# Changing a minibinder against inosine 5'-monophosphate dehydrogenase

The target is Planctomycetota inosine 5'-monophosphate dehydrogenase.

Target sequence: MCEKTFVTLTADDIMQRDIITISPSNTLRDAMSLLTENHVTGLPVVDQHSRCIGLISATDILNFEQEHCEESEEGNSEEARYYDPEKERWESIRLSSFALEEFGDVRVEEVMASSLLWVERETLVREVAAKMCEAGVHRILVLDEGGQLYGIISAVDFVRLVAGDTR

Starting binder, the initial reference: MSEEKVDLSGLSEDERLLLEIFLMAAKEFRRYASSSERDEFLKSFSPEIAEKFKKADEKFDEEALAEVMLELIKER

Backbone model:
């Protein structure tokens, strides 16, 4: 079963096509809203030419806010805690009303990751899995050489494939 | 990984790769998924397999997770 799946199926066969995307000119507030409303952890960033040029995650936004919401300047409030899965502990982030307002002024392209890991639609599922494992990533984009976004594959999609619940 | 209950040495290279991806998915669920998101995902499994997945995930028991994967393969 696994061997046949890996030599016959491609990224096109298993990828999620209903992708929530965002523009590089959108704001961090827009990104936070989309991430939370759609229960996703990352948004492909697609420019005006329909090219995927980046990926923005909740972690990217929180790291940016932590760097710009300096504790000494805003010392009056502790607005939020988040769980850091890599440290396996809760972290405190000071979010003042001023910092939250600033989310409306910072553009996605200023914060996004622009070095993308991706595969083509024709890439065999085995090669997709190998790339994800080698890079240690839980998600991988499906693009072409021109940067056109076709889909996204997560580690969960492989579990669904084995369970027989493909999309 | 422990080899007491699951003979991992008998798995093909592709099966080992799929197991690694499966374990990555379990870590993502622990880090980010709410209870309702986990329940929605588990709808695609049989009730028996879903229960085994939940127990293995709660304990970070990679051997138990590998057993769940092998059961999924056998169902195919």
């Amino acid at each position: 079963m696994c061997e046949k799946t890996f030599v016959t199926l491609t990224a096109d066969d298993i990828m999620q096509r209903d992708i929530i995307t965002i523009s590089p000119s959108n704001t961090l507030r827009d990104a936070m809203s989309l991430l939370t409303e759609n229960h996703v952890t990352g948004l492909p960033v697609v420019d005006q030419h329909s090219r995927c040029i980046g990926l923005i995650s909740a972690t990217d936004i929180l790291n940016f806010e932590q760097e710009h919401c300096e504790e000494s300047e805003e010392g009056n409030s502790e607005e939020a805690r988040y769980y850091d899965p890599e440290k396996e502990r809760w972290e405190s982030i000071r979010l003042s009303s001023f910092a939250l307002e600033e989310f409306g002024d910072v553009r996605v392209e200023e914060v996004m990751a622009s070095s993308l890991l991706w595969v083509e639609r024709e890439t065999l599922v085995r090669e997709v899995a190998a790339k994800m494992c080698e890079a240690g990533v839980h998600r991988i984009l499906v693009l072409d050489e021109g940067g056109q976004l076709y889909g996204i594959i997560s580690a969960v999609d492989f579990v669904r494939l084995v369970a027989g619940d493909t999309r | 990984m422990s080899e007491e209950k699951v003979d991992l040495s008998g798995l093909s290279e592709d099966e080992r790769l799929l197991l690694e991806i499966f374990l990555m998915a379990a870590k993502e669920f622990r880090r980010y998924a709410s209870s309702s998101e986990r329940d929605e995902f588990l709808k695609s499994f049989s009730p028996e397999i879903a229960e085994k997945f939940k127990k293995a995930d709660e304990k970070f028991d990679e051997e138990a997770l590998a057993e769940v994967m092998l059961e999924l393969i056998k169902e195919r």

All structures and binding outcomes here are computed predictions, not measurements.

## Leucine 18 to isoleucine, phenylalanine 22 to tyrosine

Will the target be bound less tightly after these binder changes?

Prediction: Yes, less tightly. In the reference's first helix, Leu18 meets target Cys2, Phe6, Phe158 and Val162, while Phe22 touches Val159. The variant has no reliable placement. Altered branching or an added hydroxyl could disturb this oily patch.

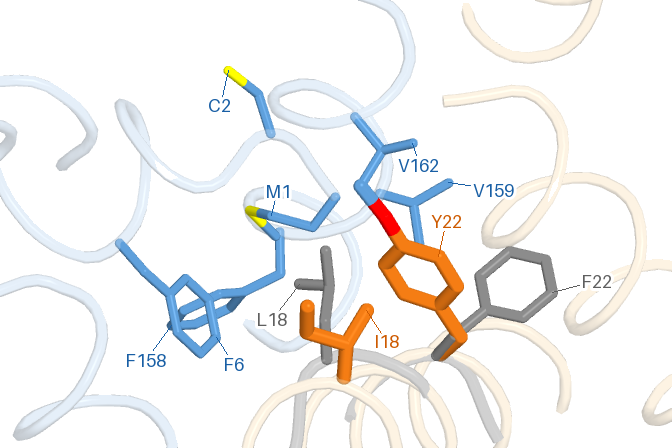
Changes at 18 and 22 near target Phe6, Phe158 and Val159, with old side chains gray, new ones orange and target residues blue. Throughout, dashed lines are the polar contacts of just the one model drawn; the description keeps to bonds found in a majority of the models.

## Aspartate 14 to alanine, isoleucine 21 to valine

Would this pair give a firmer hold?

Prediction: No, a looser one, with no dependable pose. On the first helix, Asp14 forms a salt bridge with target Arg126, and Ile21 nestles among Ala129, Met132, Cys133, Ala155 and Phe158. Losing either charge or bulk might be responsible.

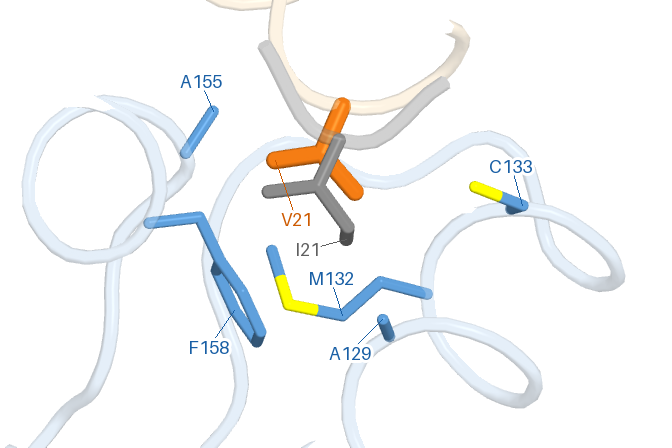
Isoleucine 21 to valine near target Met132 and Phe158.

## Isoleucine 21 to phenylalanine

Does binding survive this change intact?

Prediction: No, it weakens. The model cannot confidently place the variant. Phenylalanine keeps the nonpolar character, but its rigid ring may be too broad for the hollow by target Met132 and Phe158.

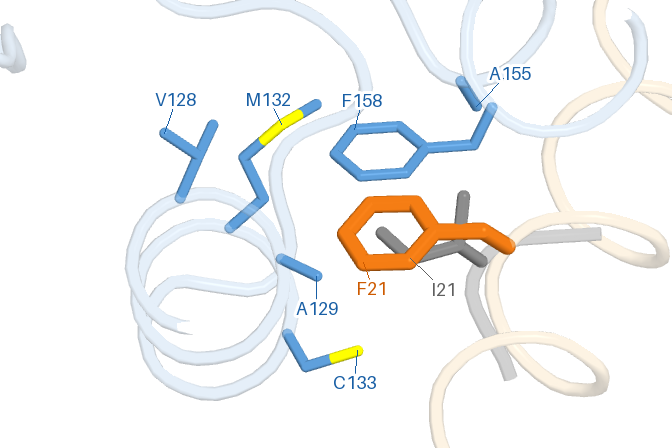
Isoleucine 21 to phenylalanine near target Ala129, Met132 and Phe158.

## Aspartate 14 to tyrosine, methionine 24 to asparagine

Will these changes loosen binding?

Prediction: Yes, and the pose becomes uncertain. Tyrosine cannot replace the salt bridge to target Arg126. Asparagine is shorter and more polar than Met24, which reaches target Cys133, Val137 and His138 from the first helix. Either could hurt.

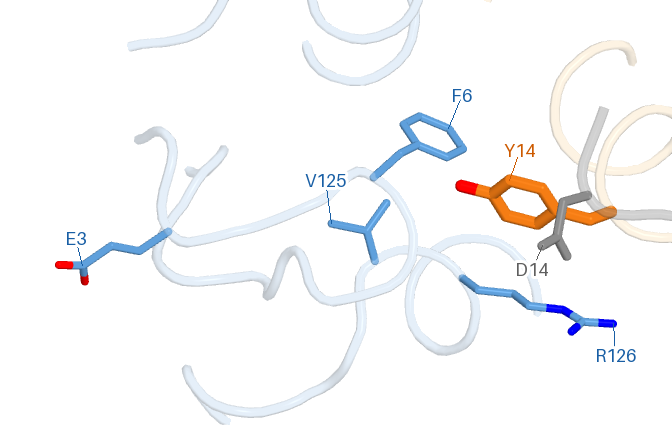
Aspartate 14 to tyrosine near target Phe6 and Arg126.

## Isoleucine 21 to tyrosine

Would tyrosine here grip the target more firmly?

Prediction: No, less firmly. As with phenylalanine, no convincing pose emerges, suggesting that the hollow poorly accommodates aromatic rings.

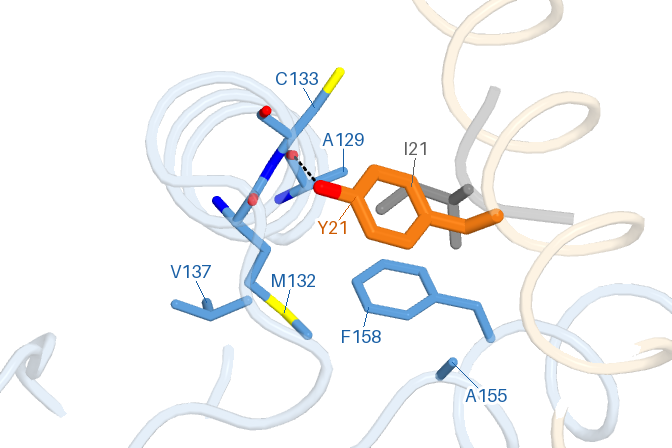
Isoleucine 21 to tyrosine near target Met132, Val137 and Phe158.

## Arginine 76 to leucine

Does binding withstand this change?

Prediction: Yes, it stays about the same. The binder's terminal Arg76 hydrogen-bonds to the backbone of target Val162 and Ala163; leucine simply rests against Cys2 and Val162. Binder Glu13 also loses its salt bridge to target Arg126, so these bonds seem dispensable. The reference stays.

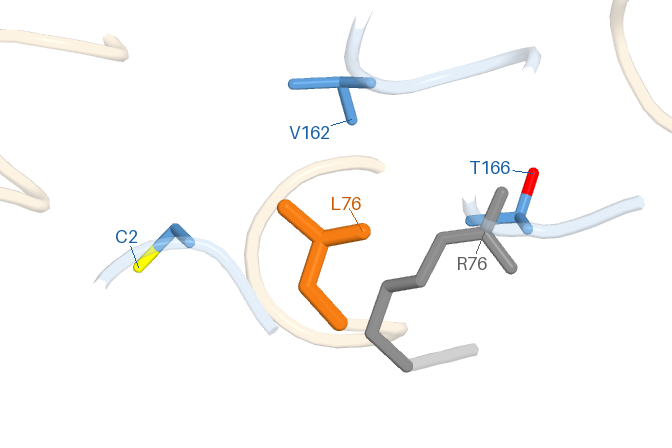
Arginine 76 to leucine near target Cys2 and Val162, with the old binder superimposed on the new pose.

## Isoleucine 21 to leucine, arginine 76 to asparagine

Will the target be held less tightly with this pair?

Prediction: No, more tightly. Leu21 retains isoleucine's target neighbors except Ala155, and Asn76 touches only Val162. Elsewhere, binder Arg31 gains contact with target Tyr83 and a backbone hydrogen bond with Trp90. Leucine may fit the hollow better, though neither change is tested alone. This variant becomes the reference.

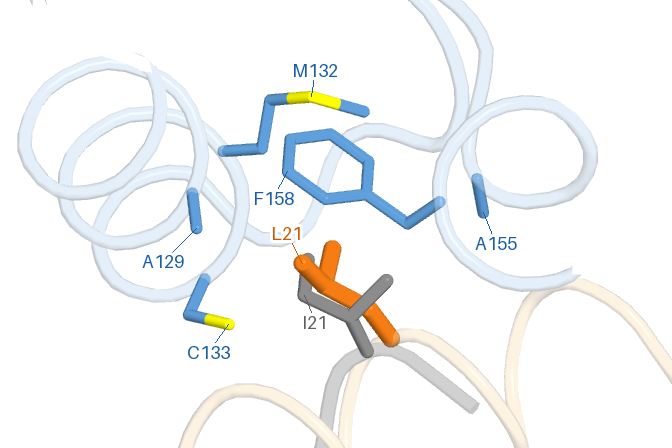
Isoleucine 21 to leucine near target Met132, Cys133 and Phe158.

## Leucine 18 to aspartate, arginine 30 to tyrosine

Would these changes make the hold firmer?

Prediction: No, far weaker, without a credible pose. Aspartate brings charge to the oily site by target Phe6 and Val162, where shedding water would be costly. Tyrosine removes Arg30's salt bridge from the first helix to target Glu88. Both may contribute.

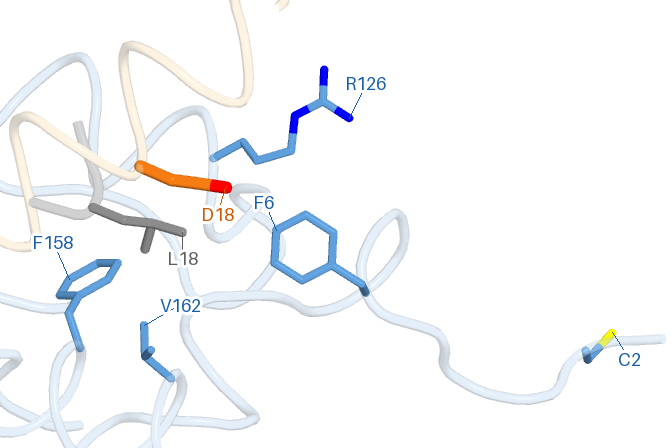
Leucine 18 to aspartate near target Phe6, Phe158 and Val162.

## Leucine 18 to methionine, arginine 30 to proline

Does binding come through these changes intact?

Prediction: No, it weakens. Met18 still meets target Phe6 and Val162, trading Cys2 for Phe158. Pro30 gives up the Glu88 salt bridge and only grazes target Trp90. Proline also tends to disrupt helices, making it a plausible but unproven cause.

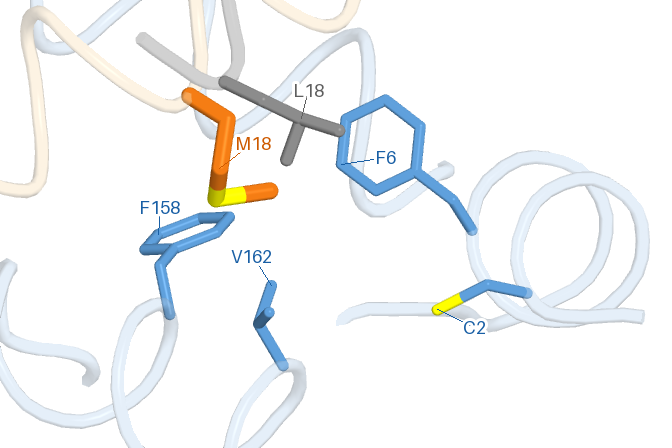
Leucine 18 to methionine near target Phe6, Phe158 and Val162.

## Aspartate 14 to glycine

Will this change loosen binding?

Prediction: Yes. Glycine relieves a close approach to target Glu3's like charge, but loses the Arg126 salt bridge and most contact with Phe6. All the variants lacking Asp14 fare worse, suggesting that its charge matters, although glycine may also destabilize the helix.

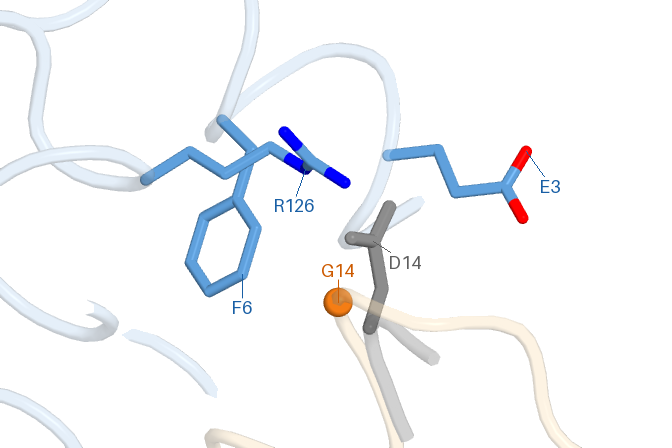
Aspartate 14 to glycine near target Glu3, Phe6 and Arg126.

## Glutamate 28 to aspartate, glutamate 37 to glutamine

Would this pair secure the target more firmly?

Prediction: Yes, more firmly. On the first helix, Glu28's salt bridge to target Arg139 gives way to Asp28 lying against His138 and hydrogen-bonding to it. Position 37, on the second helix, skims target His39 before and after. The shorter acid may suit His138, but removing Glu37's charge could also help. Both changes enter the reference.

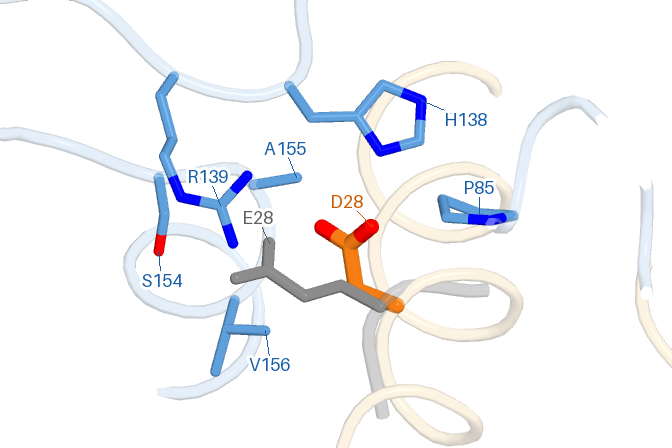
Glutamate 28 to aspartate near target His138 and Arg139.

## Serine 44 to isoleucine

Does binding survive this change?

Prediction: Yes, and it improves greatly. Ser44, on the second helix, scarcely reaches target Ala163, whereas isoleucine settles against Val159 and Arg160. Binder Leu72 and Ile73 also gain contact with target Val162. The larger nonpolar group probably covers surface that serine leaves exposed. This variant becomes the reference.

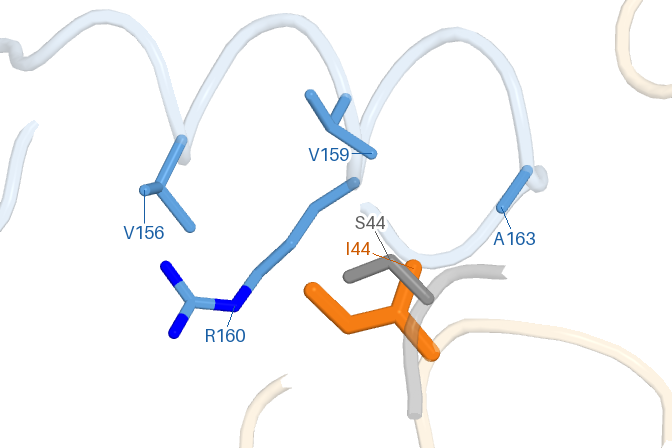
Serine 44 to isoleucine near target Val159 and Arg160.

## Leucine 17 to valine

Will the target be bound less tightly after this change?

Prediction: Yes, less tightly. From the first helix, Leu17 spans target Ala129, Ala130 and Cys133. Valine misses Ala130, and binder Leu72 and Ile73 leave target Val162. Shorter reach or valine's poorer fit in helices could explain the decline.

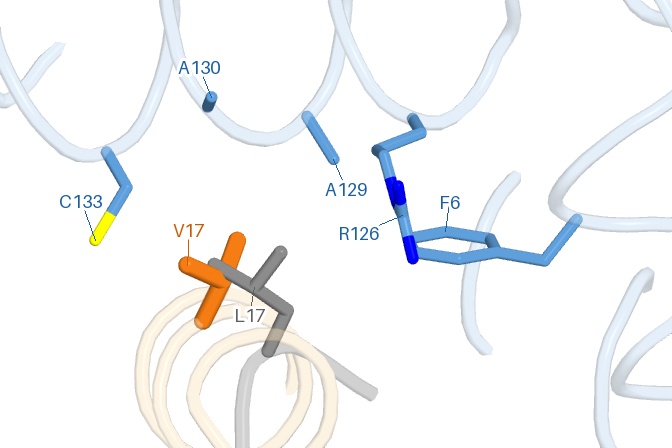
Leucine 17 to valine near target Ala129, Ala130 and Cys133.

## Leucine 8 to valine, leucine 17 to arginine

Would these changes strengthen the hold?

Prediction: No, it is about as firm as before. Loop position 8 makes no lasting target contact with either residue. Arg17 loses target Ala129 but keeps Ala130 and Cys133, perhaps using its long hydrocarbon stem in leucine's place. The reference stays.

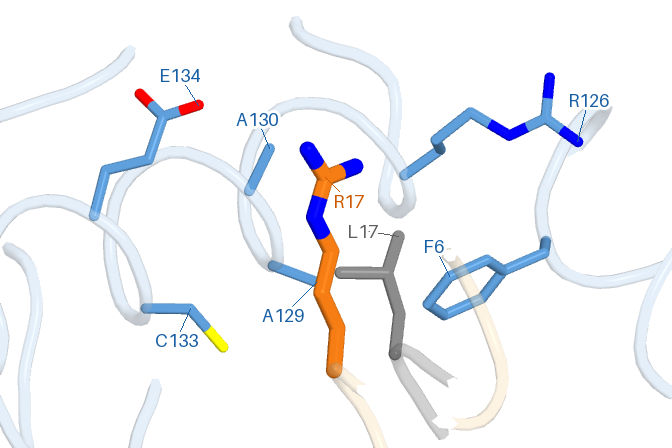
Leucine 17 to arginine near target Ala130, Cys133 and Glu134.

## Leucine 17 to valine, leucine 72 to arginine

Does binding survive this pair intact?

Prediction: No, it weakens sharply. Val17 again misses target Ala130. On the fourth helix, Arg72 keeps leucine's contact with target Ala163 but loses Val162. The drop exceeds that from valine alone, suggesting that arginine adds harm, possibly by bringing charge to a nonpolar surface.

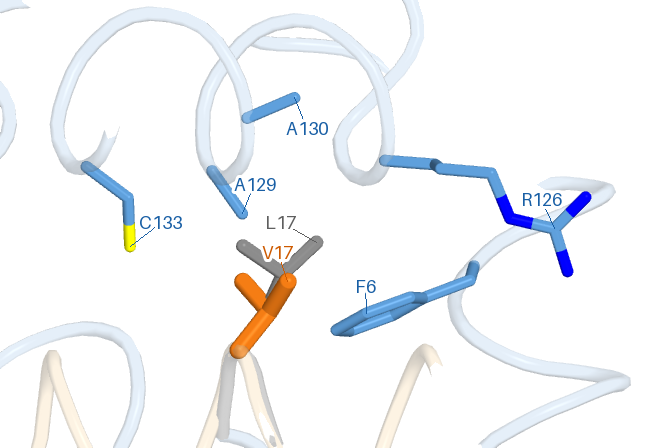
Leucine 17 to valine, from the paired variant, near target Ala129, Ala130 and Cys133.

## Leucine 18 to lysine

Will this change loosen binding?

Prediction: Yes. Leu18 touches target Phe6, Phe158 and Val162, while lysine retains only Phe6. Binder Leu72 and Ile73 also lose target Val162. A charged, unbranched chain probably fills this oily site poorly.

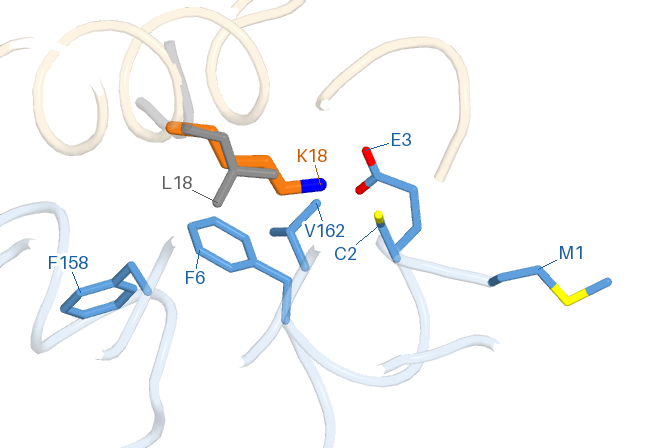
Leucine 18 to lysine near target Phe6, Phe158 and Val162.

## What the predictions favor

The best design carries Leu21, Asp28, Gln37, Ile44 and Asn76. It has a confidently modelled interface and is predicted to bind far better than the start.

Final sequence: MSEEKVDLSGLSEDERLLLELFLMAAKDFRRYASSSQRDEFLKIFSPEIAEKFKKADEKFDEEALAEVMLELIKEN

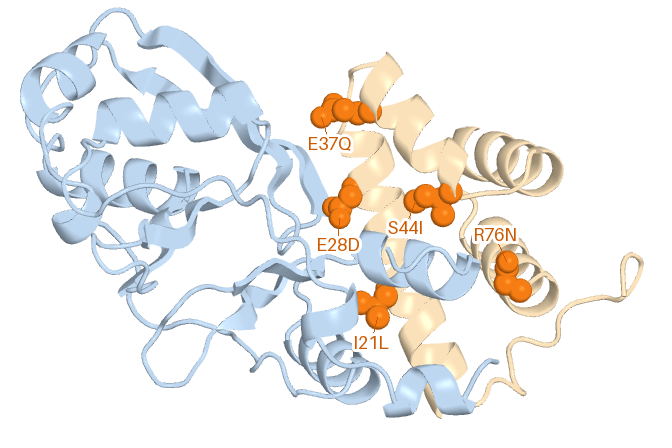
The final complex, with the target pale blue, the binder pale orange and changed side chains as orange spheres.

The predictions favor nonpolar, nonaromatic side chains at the binder's core contacts: Leu18 against target Phe6, Phe158 and Val162, Leu21 by Met132 and Cys133, and Leu72 on Val162 and Ala163. Ile44, against target Val159 and Arg160, gives the clearest gain from a single change.

Around these, the model favors binder Asp14 facing target Arg126 and, on evidence from a paired change, Asp28 facing His138. Binder position 17 seems to need length, accepting leucine or arginine, while position 76 appears tolerant.

The predictions argue against aromatic rings at binder position 21, charge at 18 or 72, valine at 17 and removing the acid at 14. Replacing Arg30 also looks risky, though it is never tested alone.